User: A tryptophan sits on a helix of my target, a DUF4258 domain-containing protein from Burkholderiaceae. How does this nanobody meet it?

Target: MTTNRDWEALIHKIAQGGGRVEFTDHAWKQMDARDISSSMAMDTLRNGRIIRPPQVNDATGETKCRMEHYCAGEEVRVVVAVTGTGANTAVVITAFTTSE

Starting nanobody: EVQLVESGGGLVQAGGSLGLSCSASGLTSSIIFMGWYRQAPGKQREFVARIFRDGDTKYADTVKGRFTISRDNAKNTVYLQMNSLKPEDTAVYYCSSGDRYGDRYWGQGTLVTVSS

Reply: All structures and binding effects here are computational predictions, with no experimental measurements behind them. Numbering is sequential along each chain, not an antibody scheme.

That tryptophan is target W28, flanked by helical D25, K29 and D32. The binder's I32 and F33 in CDR1 and F52 in CDR2 rest against it. CDR2 also supplies salt bridges, while CDR3 reaches the target's R20–F23 strand and S38. Each round changes the template, the best binder so far.

User: What do D99→E, G102→L and R104→K do?

Reply: The modelled interface deteriorates sharply. Binder D99 and G102 lose hydrogen bonds, involving backbone, to target W28 and S38. Their replacements and K104 only graze the target, suggesting that CDR3 fits less closely.

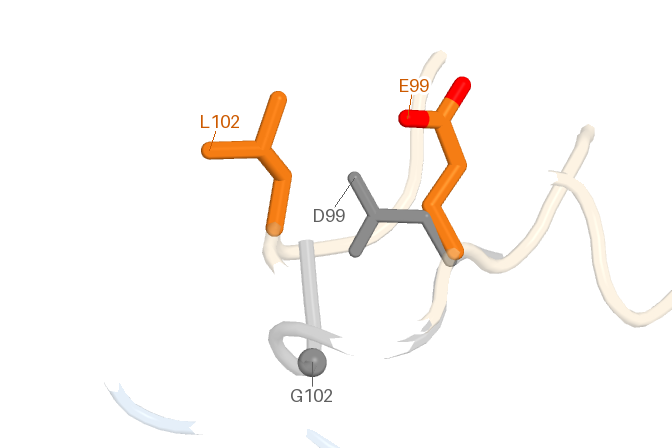
G102→L and D99→E, with the old binder overlaid, old side chains gray and new ones orange; no target residue, otherwise blue, is near enough to draw. Here and below, any dashes link polar atoms that lie close in one sampled model; the text counts only contacts that most of the models share.

User: And F52→Y, D54→E and R100→K?

Reply: Here the modelled interface deteriorates. Binder Y52 hydrogen-bonds to target D32 but loses phenylalanine's packing on W28. The longer E54 still pairs with target K29, yet approaches D25 and may be repelled. K100 keeps the main-chain bond to target F23.

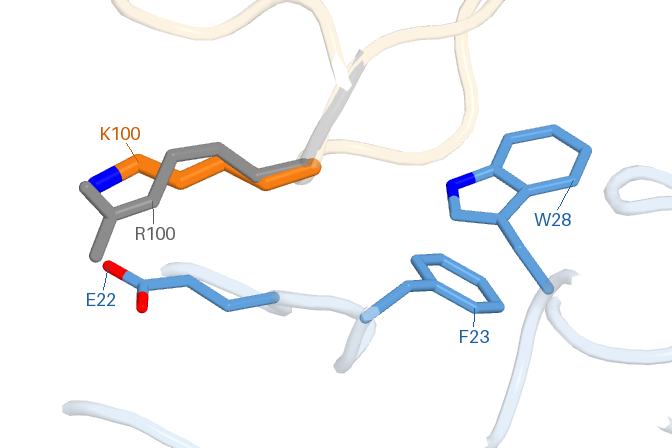
R100→K beside target E22, F23 and W28.

User: What about D54→N with D99→S?

Reply: They bring a large deterioration in the modelled interface. Binder N54 trades a salt bridge with target K29 for a hydrogen bond, while S99 retains the bond to W28. Lost charge pairing is a plausible cause, though both changes remove an acid.

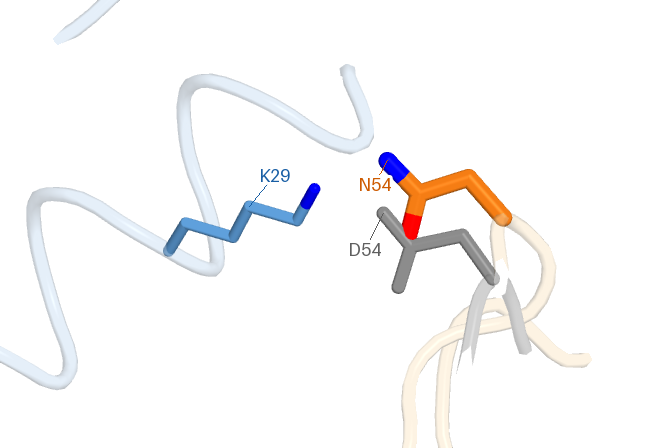
D54→N beside target K29.

User: How do F33→V, D56→W and G102→W fare?

Reply: The modelled interface deteriorates greatly, and the binder cannot be placed reliably. The replaced residues provide packing on target W28, a salt bridge to K29 and the bond to S38, so any of them could matter.

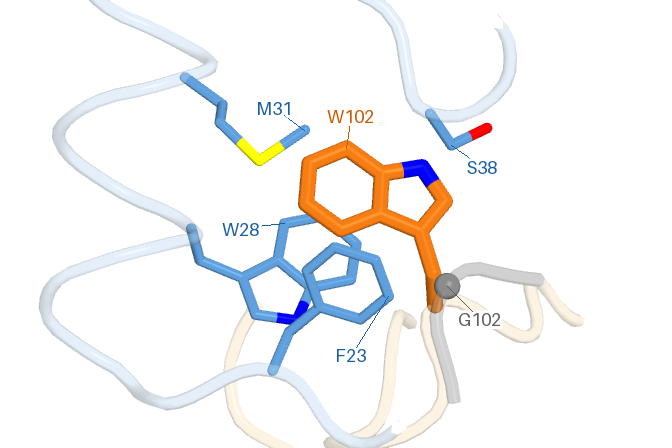
G102→W near target F23, W28, M31 and S38.

User: What happens with F33→S, G98→L and Y101→I?

Reply: Together they make the modelled interface deteriorate steeply. The binder shifts, with S33 and L98 meeting target D32, while I101 lacks tyrosine's packing on R20 and E22. New contacts with target A33 apparently cannot offset lost ones with W28 and F23.

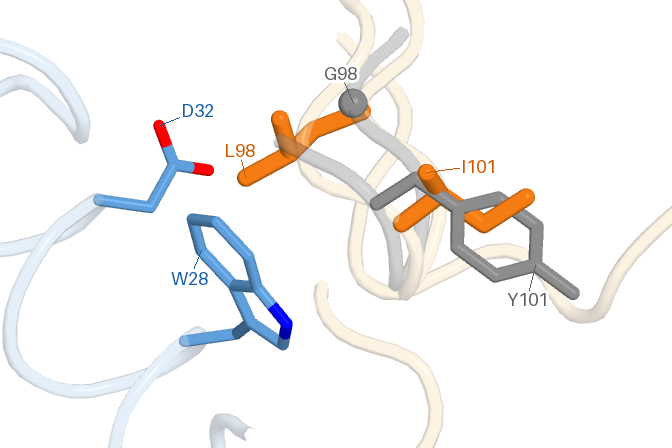
Y101→I and G98→L near target W28 and D32, with the old binder overlaid.

User: What comes of T28→V, D56→E and R104→V?

Reply: The modelled interface improves, and this becomes the template. Binder E56 keeps aspartate's packing and salt bridge with target K29. Binder position 28 still makes no steady contact, and 104 still only brushes the target, so the contacts leave the gain unexplained.

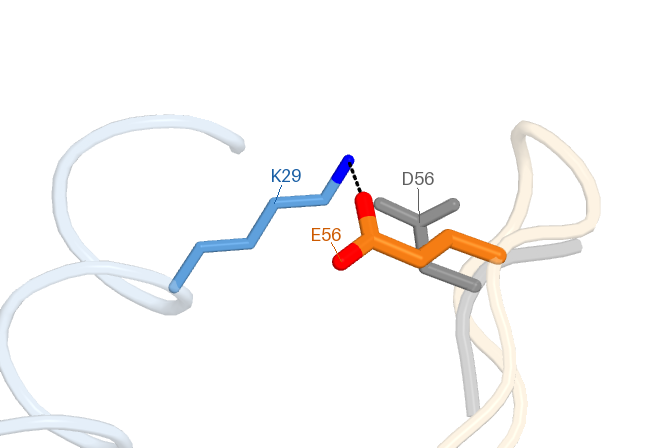
D56→E beside target K29.

User: How about F52→Q, R53→H and D54→E?

Reply: A severe deterioration of the modelled interface follows, with no dependable pose. In the template, binder F52 and D54 contact target K29, and R53 pairs with D25. Histidine, shorter and mostly neutral, is probably a poor substitute in that pair.

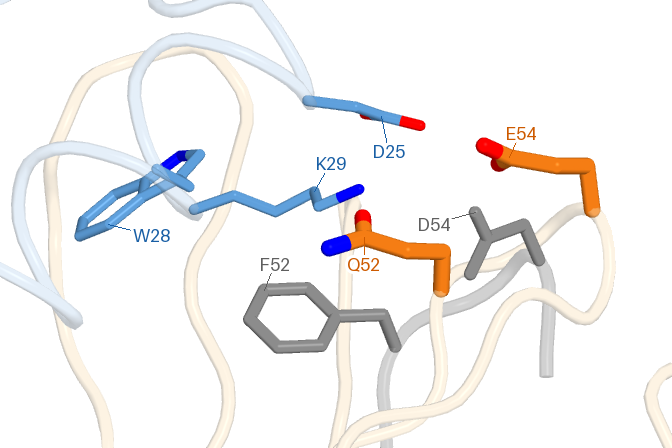
F52→Q and D54→E near target D25, W28 and K29.

User: And D54→Q, E56→Q and R100→F?

Reply: The modelled interface deteriorates markedly. Both binder salt bridges to target K29 become hydrogen bonds, and Q54 also touches D25. F100 keeps the main-chain bond to target F23 and removes a like charge near R20. That relief seems insufficient, suggesting that K29 favors charged partners.

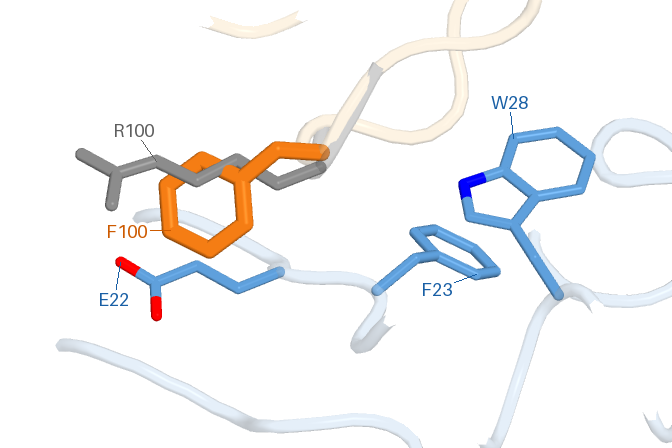
R100→F beside target E22, F23 and W28.

User: What do F33→L and K58→R give?

Reply: With this pair the modelled interface improves, and both enter the template. Binder L33 still packs against target W28. R58 keeps lysine's salt bridge to target D32, adding packing there and a hydrogen bond to K29's backbone; binder F52 also gains contact with D32. Arginine's broad, donor-rich tip may help, though neither change is tested alone.

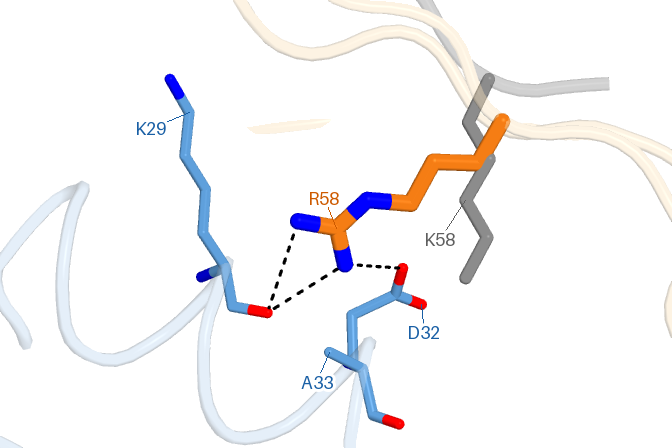
K58→R beside target K29, D32 and A33.

User: What about L33→K and E56→W?

Reply: The modelled interface deteriorates heavily. Binder K33 stays against target W28 and gains a salt bridge to D32, while W56 touches K29 without glutamate's charge pairing. Losing that pair, or putting a charge beside the tryptophan, may outweigh the new bridge.

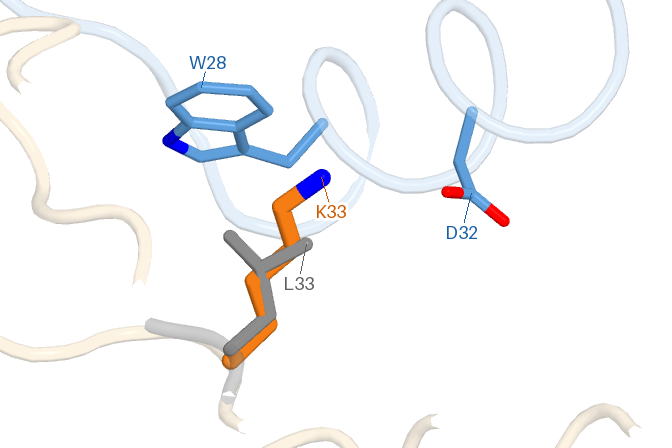
L33→K beside target W28 and D32.

User: How do R58→S, Y101→K and G102→I turn out?

Reply: They leave the modelled interface greatly deteriorated and the binder's position uncertain. The original residues engage target K29 and D32, R20 and E22, and S38, respectively. Serine probably lacks arginine's reach, and isoleucine may crowd the CDR3 loop.

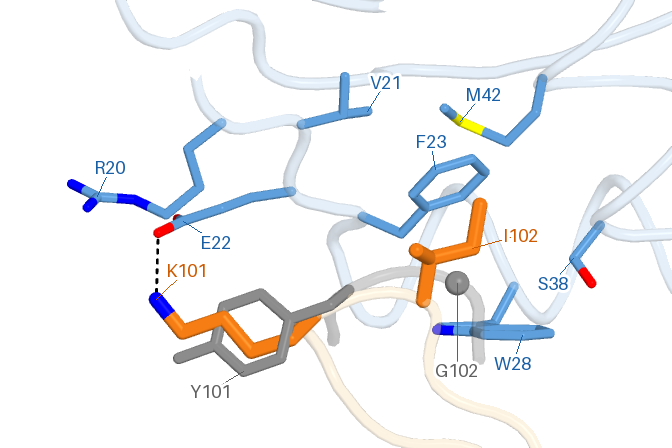
G102→I and Y101→K near target R20–F23, W28 and S38.

User: And L33→M with Y101→S?

Reply: The deterioration of the modelled interface is large. Binder M33 preserves packing on target W28, but S101 only skims V21 and F23, giving up R20 and E22. Although binder R100 now meets E22, the missing tyrosine ring is the likelier cause.

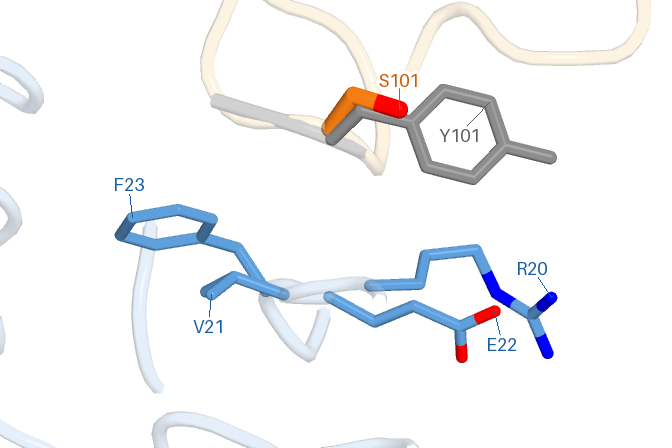
Y101→S beside target R20, V21, E22 and F23.

User: What do I32→L and D103→N do?

Reply: The modelled interface holds about steady, so the template stays. Binder L32 covers target D25 and W28 as isoleucine does, and position 103 remains marginal. Binder R100 gains packing on target E22, while F52 loses it on W28.

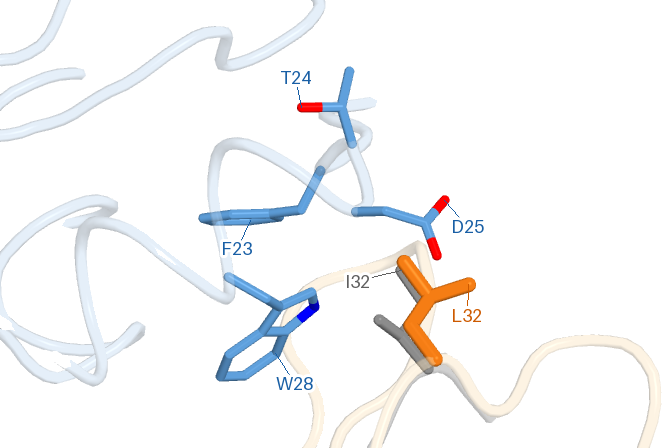
I32→L beside target F23, T24, D25 and W28.

User: What about L33→W, F52→Y and D103→N?

Reply: These improve the modelled interface and carry forward. Binder W33 offers target W28 a broader surface than leucine, while N103 remains peripheral. Y52 hydrogen-bonds to target D32 and, unlike in the second round, retains packing on W28. Its value may therefore depend on its neighbors.

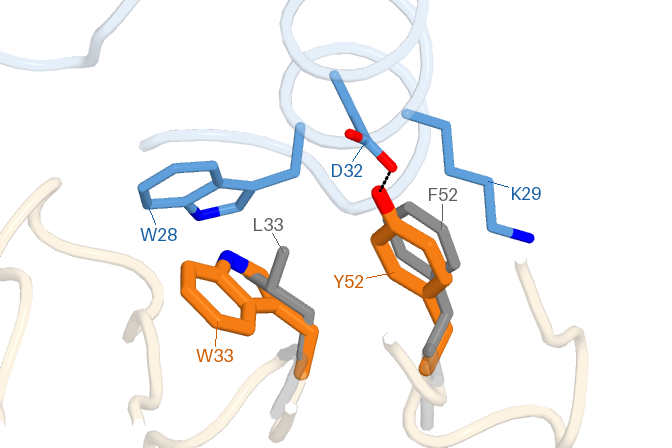
F52→Y and L33→W beside target W28, K29 and D32.

User: And R50→H, Y52→E and R53→I?

Reply: The modelled interface deteriorates drastically, and no trustworthy pose emerges. These changes remove the binder arginines paired with target D32 and D25, and replace the ring on W28 and K29 with an acid. Charge matching probably suffers along with packing.

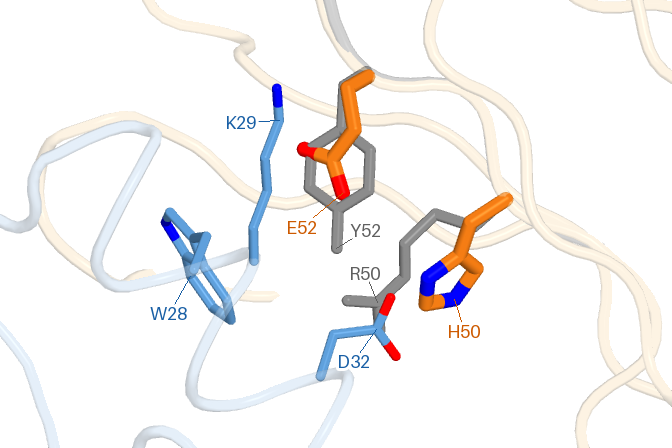
Y52→E and R50→H near target W28, K29 and D32, overlaid on the template's pose.

User: What follows from Y52→G, R58→P and G98→Y?

Reply: Again the modelled interface deteriorates sharply, leaving the placement unresolved. The binder gives up its ring on target W28 and K29 and a salt bridge to D32. Tyrosine also adds bulk where G98 just brushes W28, possibly crowding it.

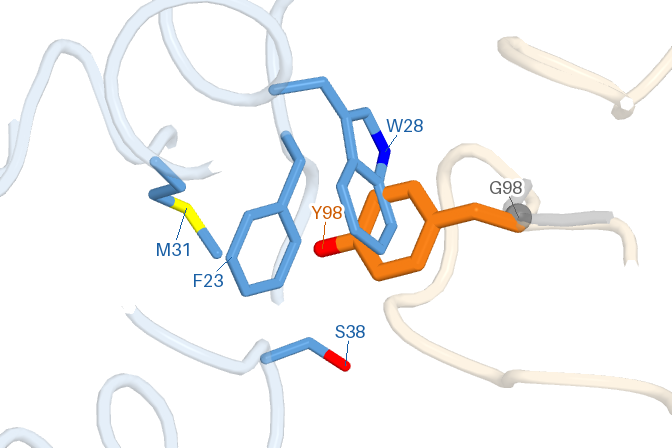
G98→Y near target F23, W28, M31 and S38, overlaid on the template's pose.

User: Which design is best overall?

Reply: The one from round fourteen, whose modelled interface is confident and greatly improved over the start. It carries T28→V, F33→W, F52→Y, D56→E, K58→R, D103→N and R104→V.

Final nanobody: EVQLVESGGGLVQAGGSLGLSCSASGLVSSIIWMGWYRQAPGKQREFVARIYRDGETRYADTVKGRFTISRDNAKNTVYLQMNSLKPEDTAVYYCSSGDRYGNVYWGQGTLVTVSS

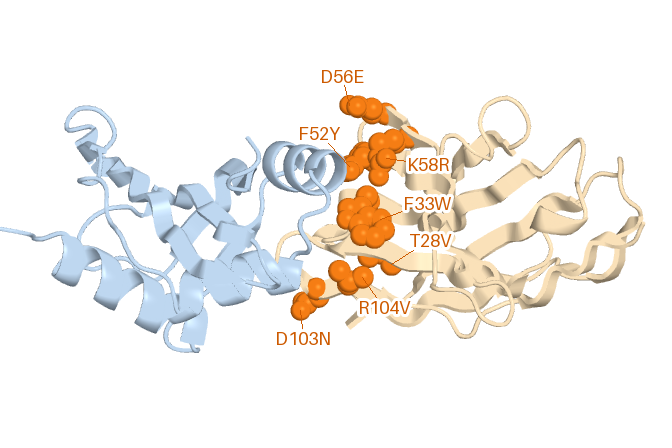
The final complex, with the target pale blue, the binder pale orange and side chains differing from the start as orange spheres.

User: So what does this target want?

Reply: The predictions favor nonpolar cover for target W28: isoleucine or leucine at binder 32, a large hydrophobe at 33 and an aromatic ring at 52. Around it they favor complementary charges, with binder R53 facing target D25, R50 and R58 facing D32, and acids at 54 and 56 facing K29.

In CDR3, they favor keeping Y101 against target R20 and E22, along with the backbone-mediated bonds from binder D99, R100 and G102 to target W28, F23 and S38.

They disfavor neutralizing those salt bridges, losing the rings at binder 52 or 101, and enlarging G98 or G102. Since every change comes with others, these are patterns across rounds rather than isolated effects.